Tuning a nanobody against a RelE/ParE family toxin

The target was a bacterial toxin of the RelE/ParE family, part of a type II toxin-antitoxin system. The site was a helical surface and a short neighboring strand near its N-terminus.

Target sequence: MIKLRWTTQAVDDLEAIRSFIGNDSVAYADLVVARLLEAVKRLEHFPRSGRTVPELSDPQLREIIESPYRIVYRVRNETVEILTVFRASRLMPSVLGD

Starting nanobody sequence: QVQLVESGGGVVQPGRSLRLSCAASGFTVRLYNTGWYRQAPGKQRELVASINIGGSSIYYADSVKGRFTISRDNSKNTMYLQMNSLKPEDTAVYYCAKESVDGWGGEVDVWGQGTQVTVSS

Predicted complex (target, then binder):
Amino acid sequence: MIKLRWTTQAVDDLEAIRSFIGNDSVAYADLVVARLLEAVKRLEHFPRSGRTVPELSDPQLREIIESPYRIVYRVRNETVEILTVFRASRLMPSVLGD
Amino acid sequence: QVQLVESGGGVVQPGRSLRLSCAASGFTVRLYNTGWYRQAPGKQRELVASINIGGSSIYYADSVKGRFTISRDNSKNTMYLQMNSLKPEDTAVYYCAKESVDGWGGEVDVWGQGTQVTVSS
């Protein structure tokens, strides 16, 4: 029903995440990538499960959080398009100590 | 540098098995749609089997369903095609392929050089 589509940017982001973590642990890098892929897979069944992206005013743009990563996607024409995956770097110490 | 290198082809008798390997470099194989194609003499190249990003979906051509199995070993960045109960009509050059991300699917981005499989008495 819902078609899942990956953009080049989103796949490049996953490659970069795997590479960065893999410098310390290939096994953990593969685990992180697997979790991100699984989170995205769930959107085929629950495309509305993400929230709208708060810093943008496009209502078709949504995100899910797979901490510490944000997965940004767009829903249109029964297609979920994965646009980017990146660290939510601003969730660090300011949340805990500020 | 993206590269795909096939191995494991050969000459076998009908009913026997072969396992093809496709070693990938320059990209992480599990993050792409990848597959096996074949081209018999005088025929167009055809998709034999494919596996989606993350391994969530697998396709087989009707002519090979139940006899061939596609798989990936993420730790070796390698894709496989296990070919059982081989028939003379399976004779072809077999290619592994990586699909383009930015199309609607099915468009091959990178081809391997191919490995010959010959099934004859």

All structures and binding outcomes here were predicted by computation, and none was measured. Residues are numbered sequentially along each chain, without an antibody numbering scheme.

In the starting model, the nanobody's CDR1 loop lay against the helices. Its T28 and Y32 hydrogen-bonded to target E15, while its L31 rested on target L14, E15 and L37. In CDR2, I53 sat against target W6 and L37, and in CDR3, V101 met target T7, T8 and V11. Each design introduced substitutions into the best nanobody so far, the running best, and was compared with it.

The first design combined Y32->T and I53->L and was computed to be strongly unfavorable. Y32 had lain against target V11 and bonded to E15, and I53 had covered a hydrophobic patch. No reliable pose emerged, so neither the new contacts nor each substitution's share of the loss could be read.

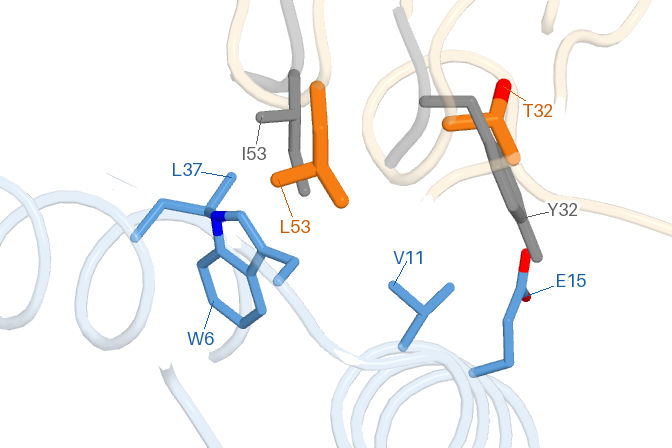
Y32->T and I53->L near target W6, V11, E15 and L37, with old side chains in gray, new ones in orange and target residues in blue. Here and below, any dashes link polar atoms that lie close in one sampled model; the discussion ignores those that don't recur across predictions.

Together, R30->K, I53->L and W104->Q were computed to be highly unfavorable. Binder R30 had only grazed the target helix from D30 to L37, and W104 in CDR3 had no stable contact. The nanobody again could not be placed with confidence. The shared I53->L was a suspect, since leucine branches differently from isoleucine, but it was never tested alone.

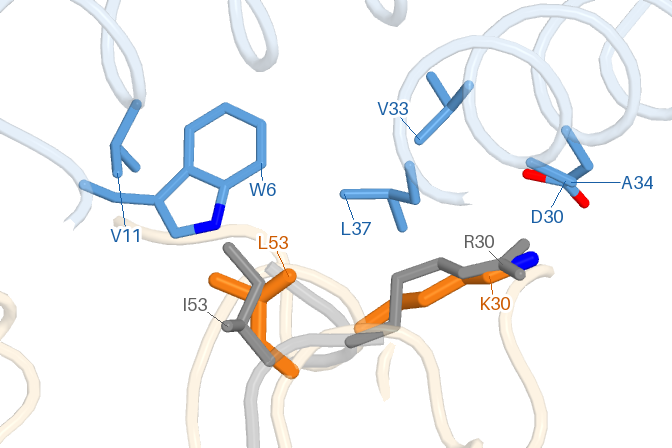
R30->K and I53->L beside target W6, D30, V33, A34 and L37.

Pairing G103->T with W104->D in CDR3 was computed to be favorable. Neither old residue had a steady contact. Afterward T103 just brushed target R5, while D104 still had no partner. Such a light touch explained little, though replacing a flexible glycine and a bulky tryptophan may have changed the loop's preferred shape. This design became the running best.

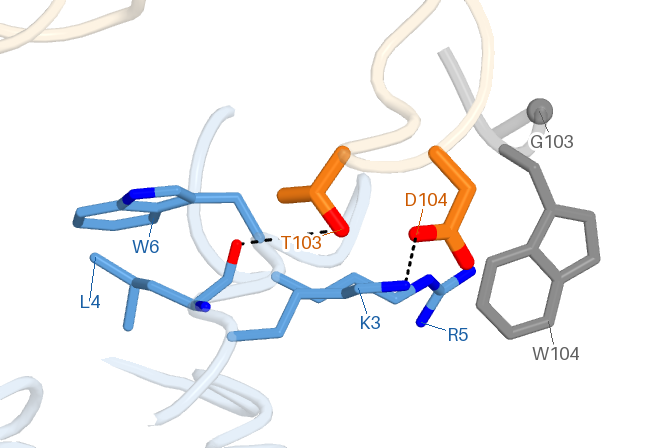
G103->T and W104->D near target K3, L4, R5 and W6, with the old binder overlaid on the new pose.

A design with I53->R and V101->N was computed to be very unfavorable. R53 kept isoleucine's contact with target W6 but lost L37. Binder V101 had by then been touching target W6, T7, T8 and V11, whereas N101 packed only against V11 and hydrogen-bonded to the T7 backbone. Binder Y32 also stopped packing against target E15. The new bond apparently could not repay the lost packing.

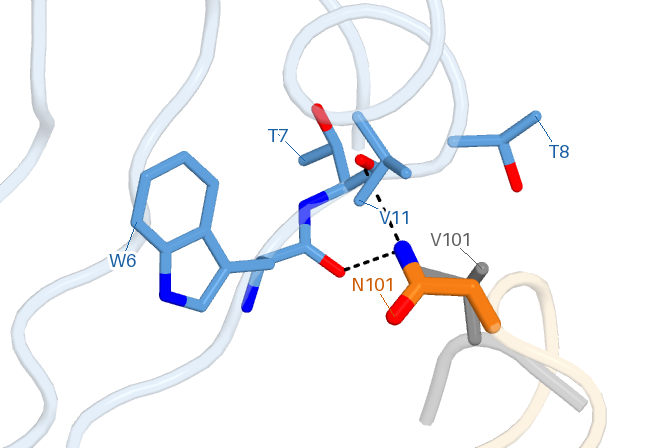
V101->N among target W6, T7, T8 and V11.

On its own, G105->D was computed to be unfavorable. This CDR3 position had no lasting contact with the target before or after, so the contacts offered no explanation.

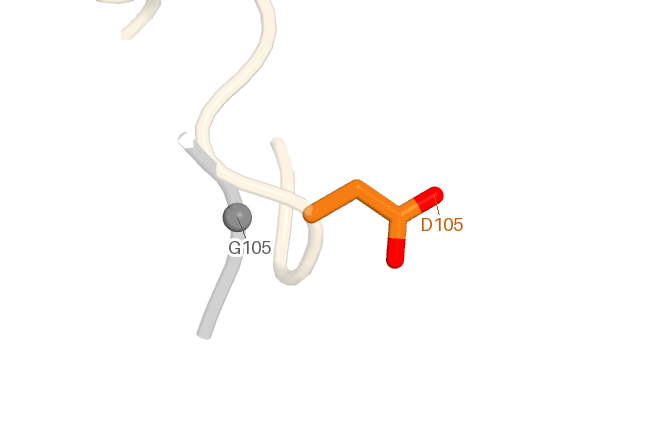
G105->D, with no target residue close enough to draw.

The CDR3 substitutions S100->K, V101->A and E107->S were computed to be roughly neutral and were not kept. Positions 100 and 107 stayed off the target, and the smaller A101 retained only target V11. Meanwhile binder D102 gained a salt bridge to target R5, a backbone hydrogen bond with W6 and packing against T7. The gains and losses may have canceled.

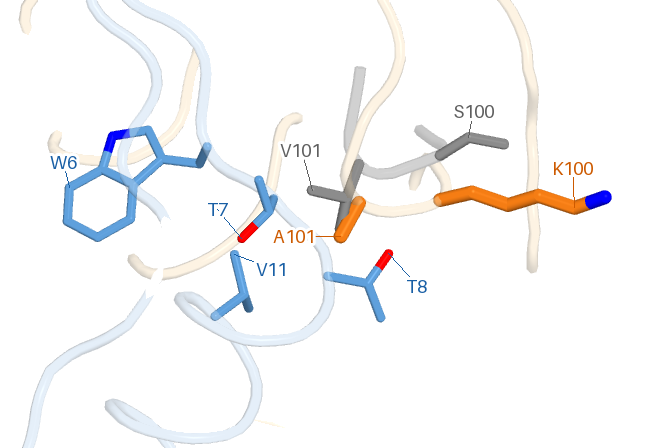
V101->A and S100->K, shown with target W6, T7, T8 and V11.

Combining T28->S, I53->R and T103->F was computed to be strongly unfavorable. S28 preserved the hydrogen bonds to target E15 but, lacking threonine's methyl group, no longer leaned on R18. R53 still reached target W6 and L37, and F103 lost the light touch on R5. Binder R30 traded target A34 for a bond to the D30 backbone, and binder Y32 lost its packing on target E15. A charge on the hydrophobic patch was one plausible cost among several.

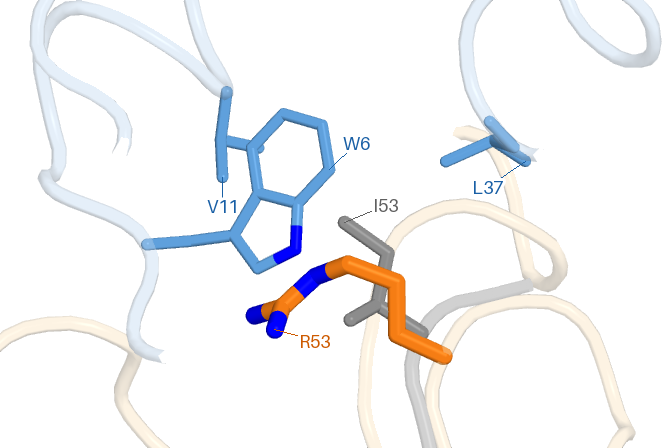
I53->R beside target W6, V11 and L37.

The next design, S100->K with G105->D and G106->D, was computed to be favorable. None of these positions held a steady target contact before or after, but binder D102 settled against target T7, close to the like-charged E81. The benefit was probably indirect, through the shape of CDR3. G105->D had been unfavorable alone, so its companions evidently mattered. All three substitutions joined the running best.

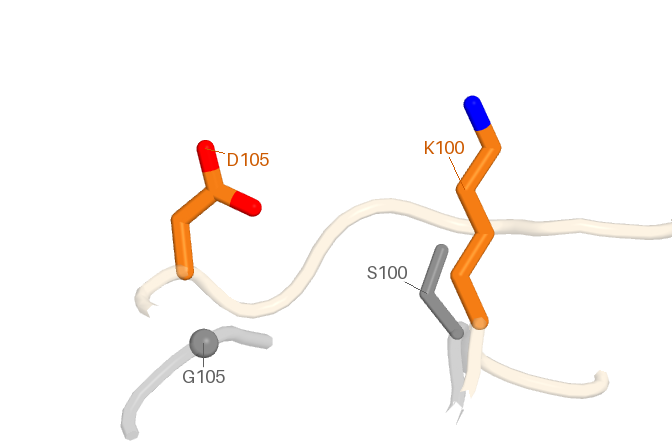
S100->K and G105->D, with no target residue within drawing range.

The single substitution D102->Y was computed to be highly unfavorable. Locally it looked attractive: tyrosine replaced the charge repulsion with a hydrogen bond to target E81 and packed against R5, T7 and E81. Elsewhere, however, packing was lost between binder Y32 and target E15, and between binder V101 and target T8. Fitting the large ring may have shifted the rest of the interface.

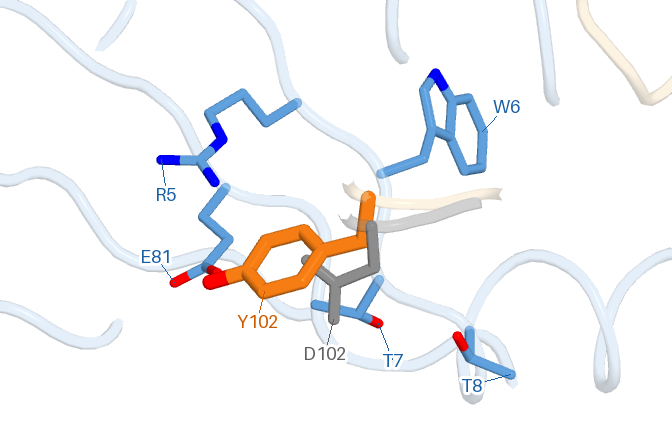
D102->Y with target R5, W6, T7, T8 and E81.

Y32->R together with I53->T was computed to be very unfavorable. R32 stayed on target V11 and formed salt bridges to D12 and E15, in place of tyrosine's packing and hydrogen bond at E15. T53 touched target W6 and V11 but no longer L37, and binder S56 left target K41. Even two salt bridges did not rescue the design, perhaps because exposed charge pairs gain little compared with close packing.

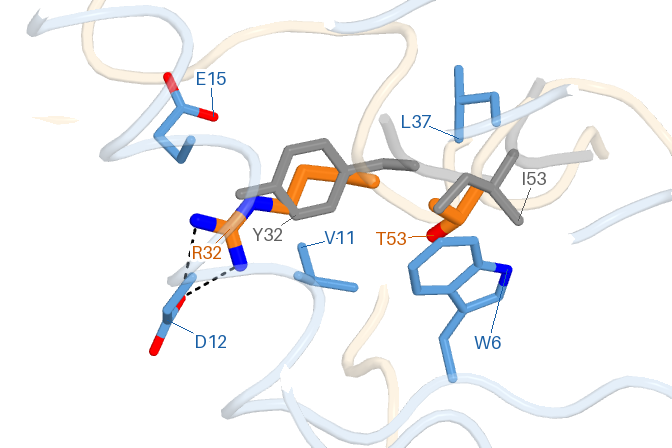
Y32->R and I53->T near target W6, V11, D12, E15 and L37.

A design carrying T28->S, I53->L and the reversion K100->S was computed to be strongly unfavorable. Binder T28 had engaged target E15 and R18, and I53 had engaged target W6 and L37, while K100 had no steady partner. As with the earlier leucine-53 designs, the model found no trustworthy pose.

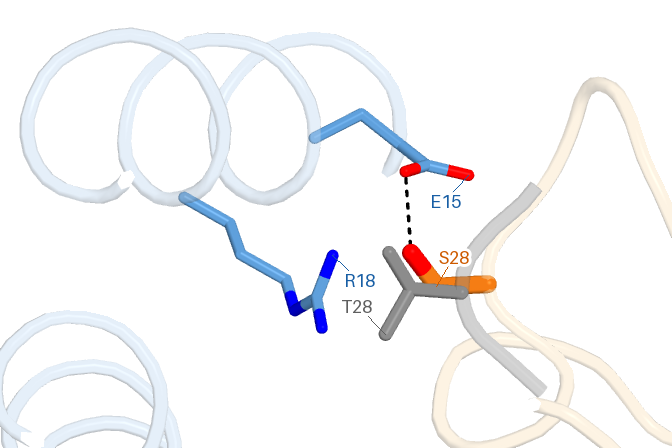
T28->S next to target E15 and R18.

The combination of R30->L, Y32->E and D102->Y was computed to be highly unfavorable. The old residues had rested on the target at A34, at V11 and E15, and at T7, respectively, but the new complex was too uncertain to interpret. A glutamate facing target E15 could be repelled, and D102->Y had already been costly alone.

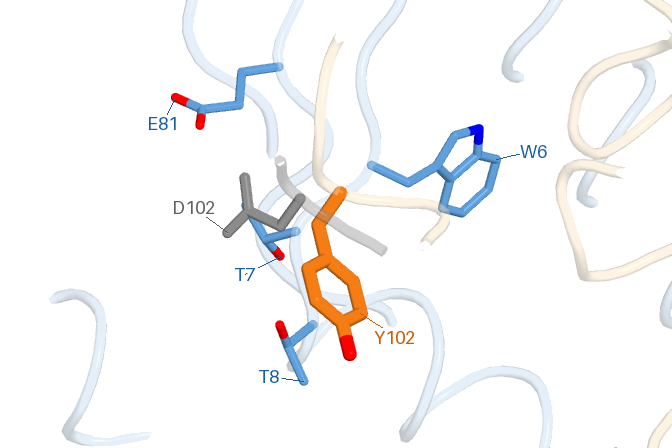
D102->Y near target W6, T7, T8 and E81.

Made by itself, V101->A was computed to be favorable. Alanine kept both of valine's remaining contacts, target T8 and V11. Binder T103 now packed against target W6 and made two hydrogen bonds to its backbone, one through its own backbone, while binder D102 moved away from target T7 and E81. The smaller side chain seemingly let the loop settle along the target strand. The earlier neutral design containing this substitution had different neighboring residues, which may explain the contrast. A101 was carried forward.

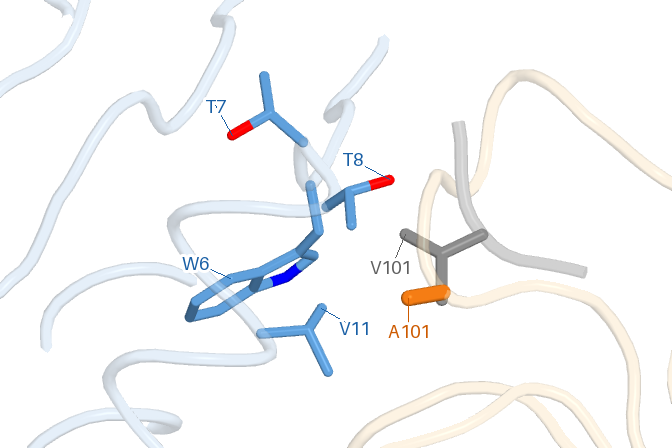
V101->A beside target W6, T7, T8 and V11.

Changing three adjacent CDR1 residues, R30->L, L31->R and Y32->V, was computed to be very unfavorable. The originals had together covered target V11, L14, E15, A34 and L37, and their replacements gave no dependable pose. Placing arginine by two target leucines and removing the tyrosine hydroxyl could both have contributed.

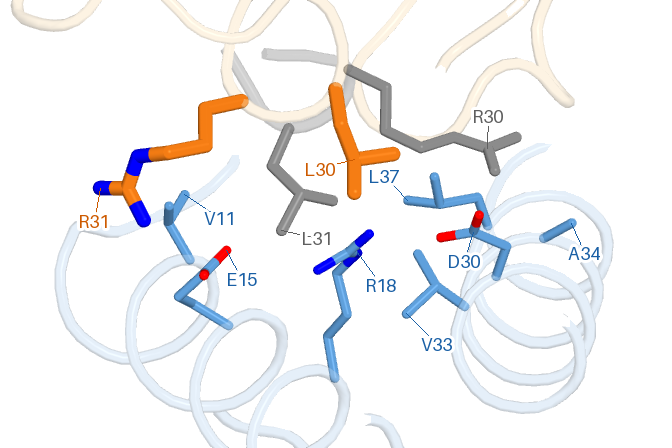
R30->L and L31->R with target V11, E15, R18, D30, V33, A34 and L37.

The substitution D104->S was computed to be unfavorable. In the running best, D104 had come to lie against target R5 and form a salt bridge with it. Serine kept the touch but lost the charge pairing, and binder T103 stopped packing against target W6. The negative charge probably helped hold this stretch of the loop in place.

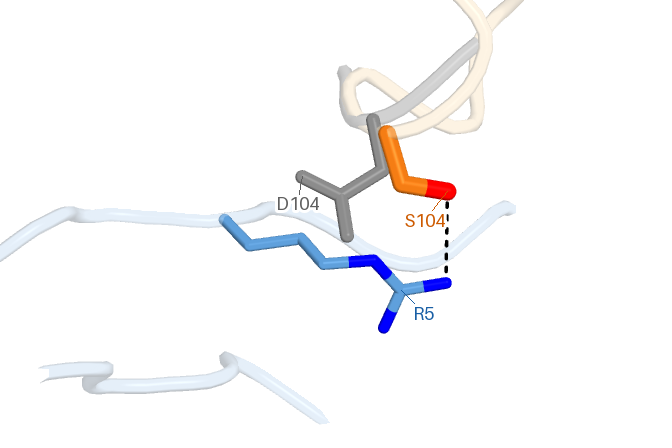
D104->S next to target R5.

Pairing F27->R with D104->Y was computed to be strongly unfavorable. F27 in CDR1 had only skimmed target E15, while D104 had supplied a salt bridge to R5. No convincing pose was found. Besides the lost charge pair, removing phenylalanine may have disturbed the fold of CDR1.

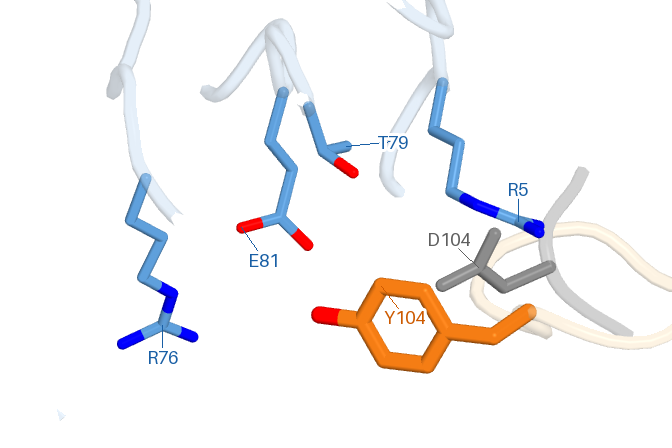
D104->Y near target R5, R76, T79 and E81.

With T103->S alone, the result was computed to be highly unfavorable. Serine differs from threonine by just a methyl group, yet it lost the packing and both hydrogen bonds with target W6. Binder D102 returned toward target T7 and E81, and binder D104 and Y32 lost their packing on target R5 and E15. Threonine's branched side chain likely steadied the loop against the strand.

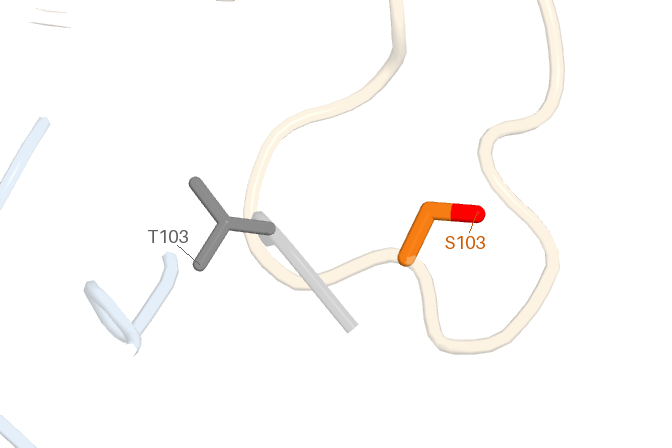
T103->S, with the old binder overlaid on the new pose and no target residue near enough to draw.

The best design overall carried S100->K, V101->A, G103->T, W104->D, G105->D and G106->D, all in CDR3. It was computed to be far more favorable than the start, with a confidently predicted interface.

Final nanobody sequence: QVQLVESGGGVVQPGRSLRLSCAASGFTVRLYNTGWYRQAPGKQRELVASINIGGSSIYYADSVKGRFTISRDNSKNTMYLQMNSLKPEDTAVYYCAKEKADTDDDEVDVWGQGTQVTVSS

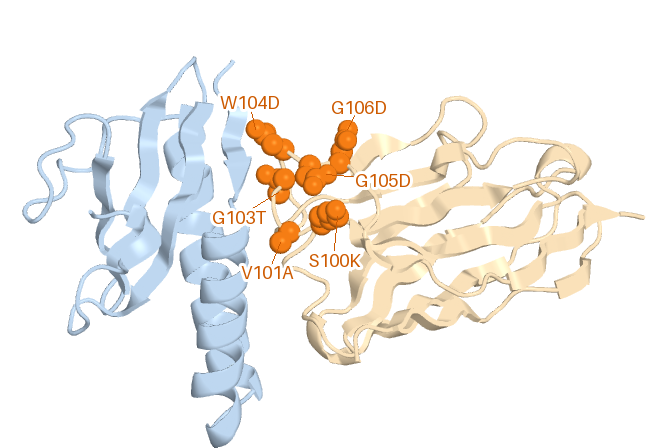
The whole final complex, with the target in pale blue, the binder in pale orange and side chains that differ from the start as orange spheres.

Against this target's helices, the predictions favored keeping the starting contacts: binder T28 and Y32 hydrogen-bonding to target E15, and hydrophobic binder L31 and I53 covering target L14, L37 and W6. Every design that altered these binder positions, whether by adding charge or by a conservative swap, fared much worse, although each carried several substitutions.

Along the target strand, the predictions favored a close-fitting CDR3, with a small alanine at 101 against target T8 and V11, threonine at 103 bonded to the backbone of target W6, and aspartates at 102 and 104, both of which ended up in salt bridges with target R5. They disfavored a bulky tyrosine at 102, serine at 103 and loss of the charge at 104. Binder K100, D105 and D106 helped as a group without steady contacts of their own, whereas new contacts gained at the expense of existing packing often left a design worse off.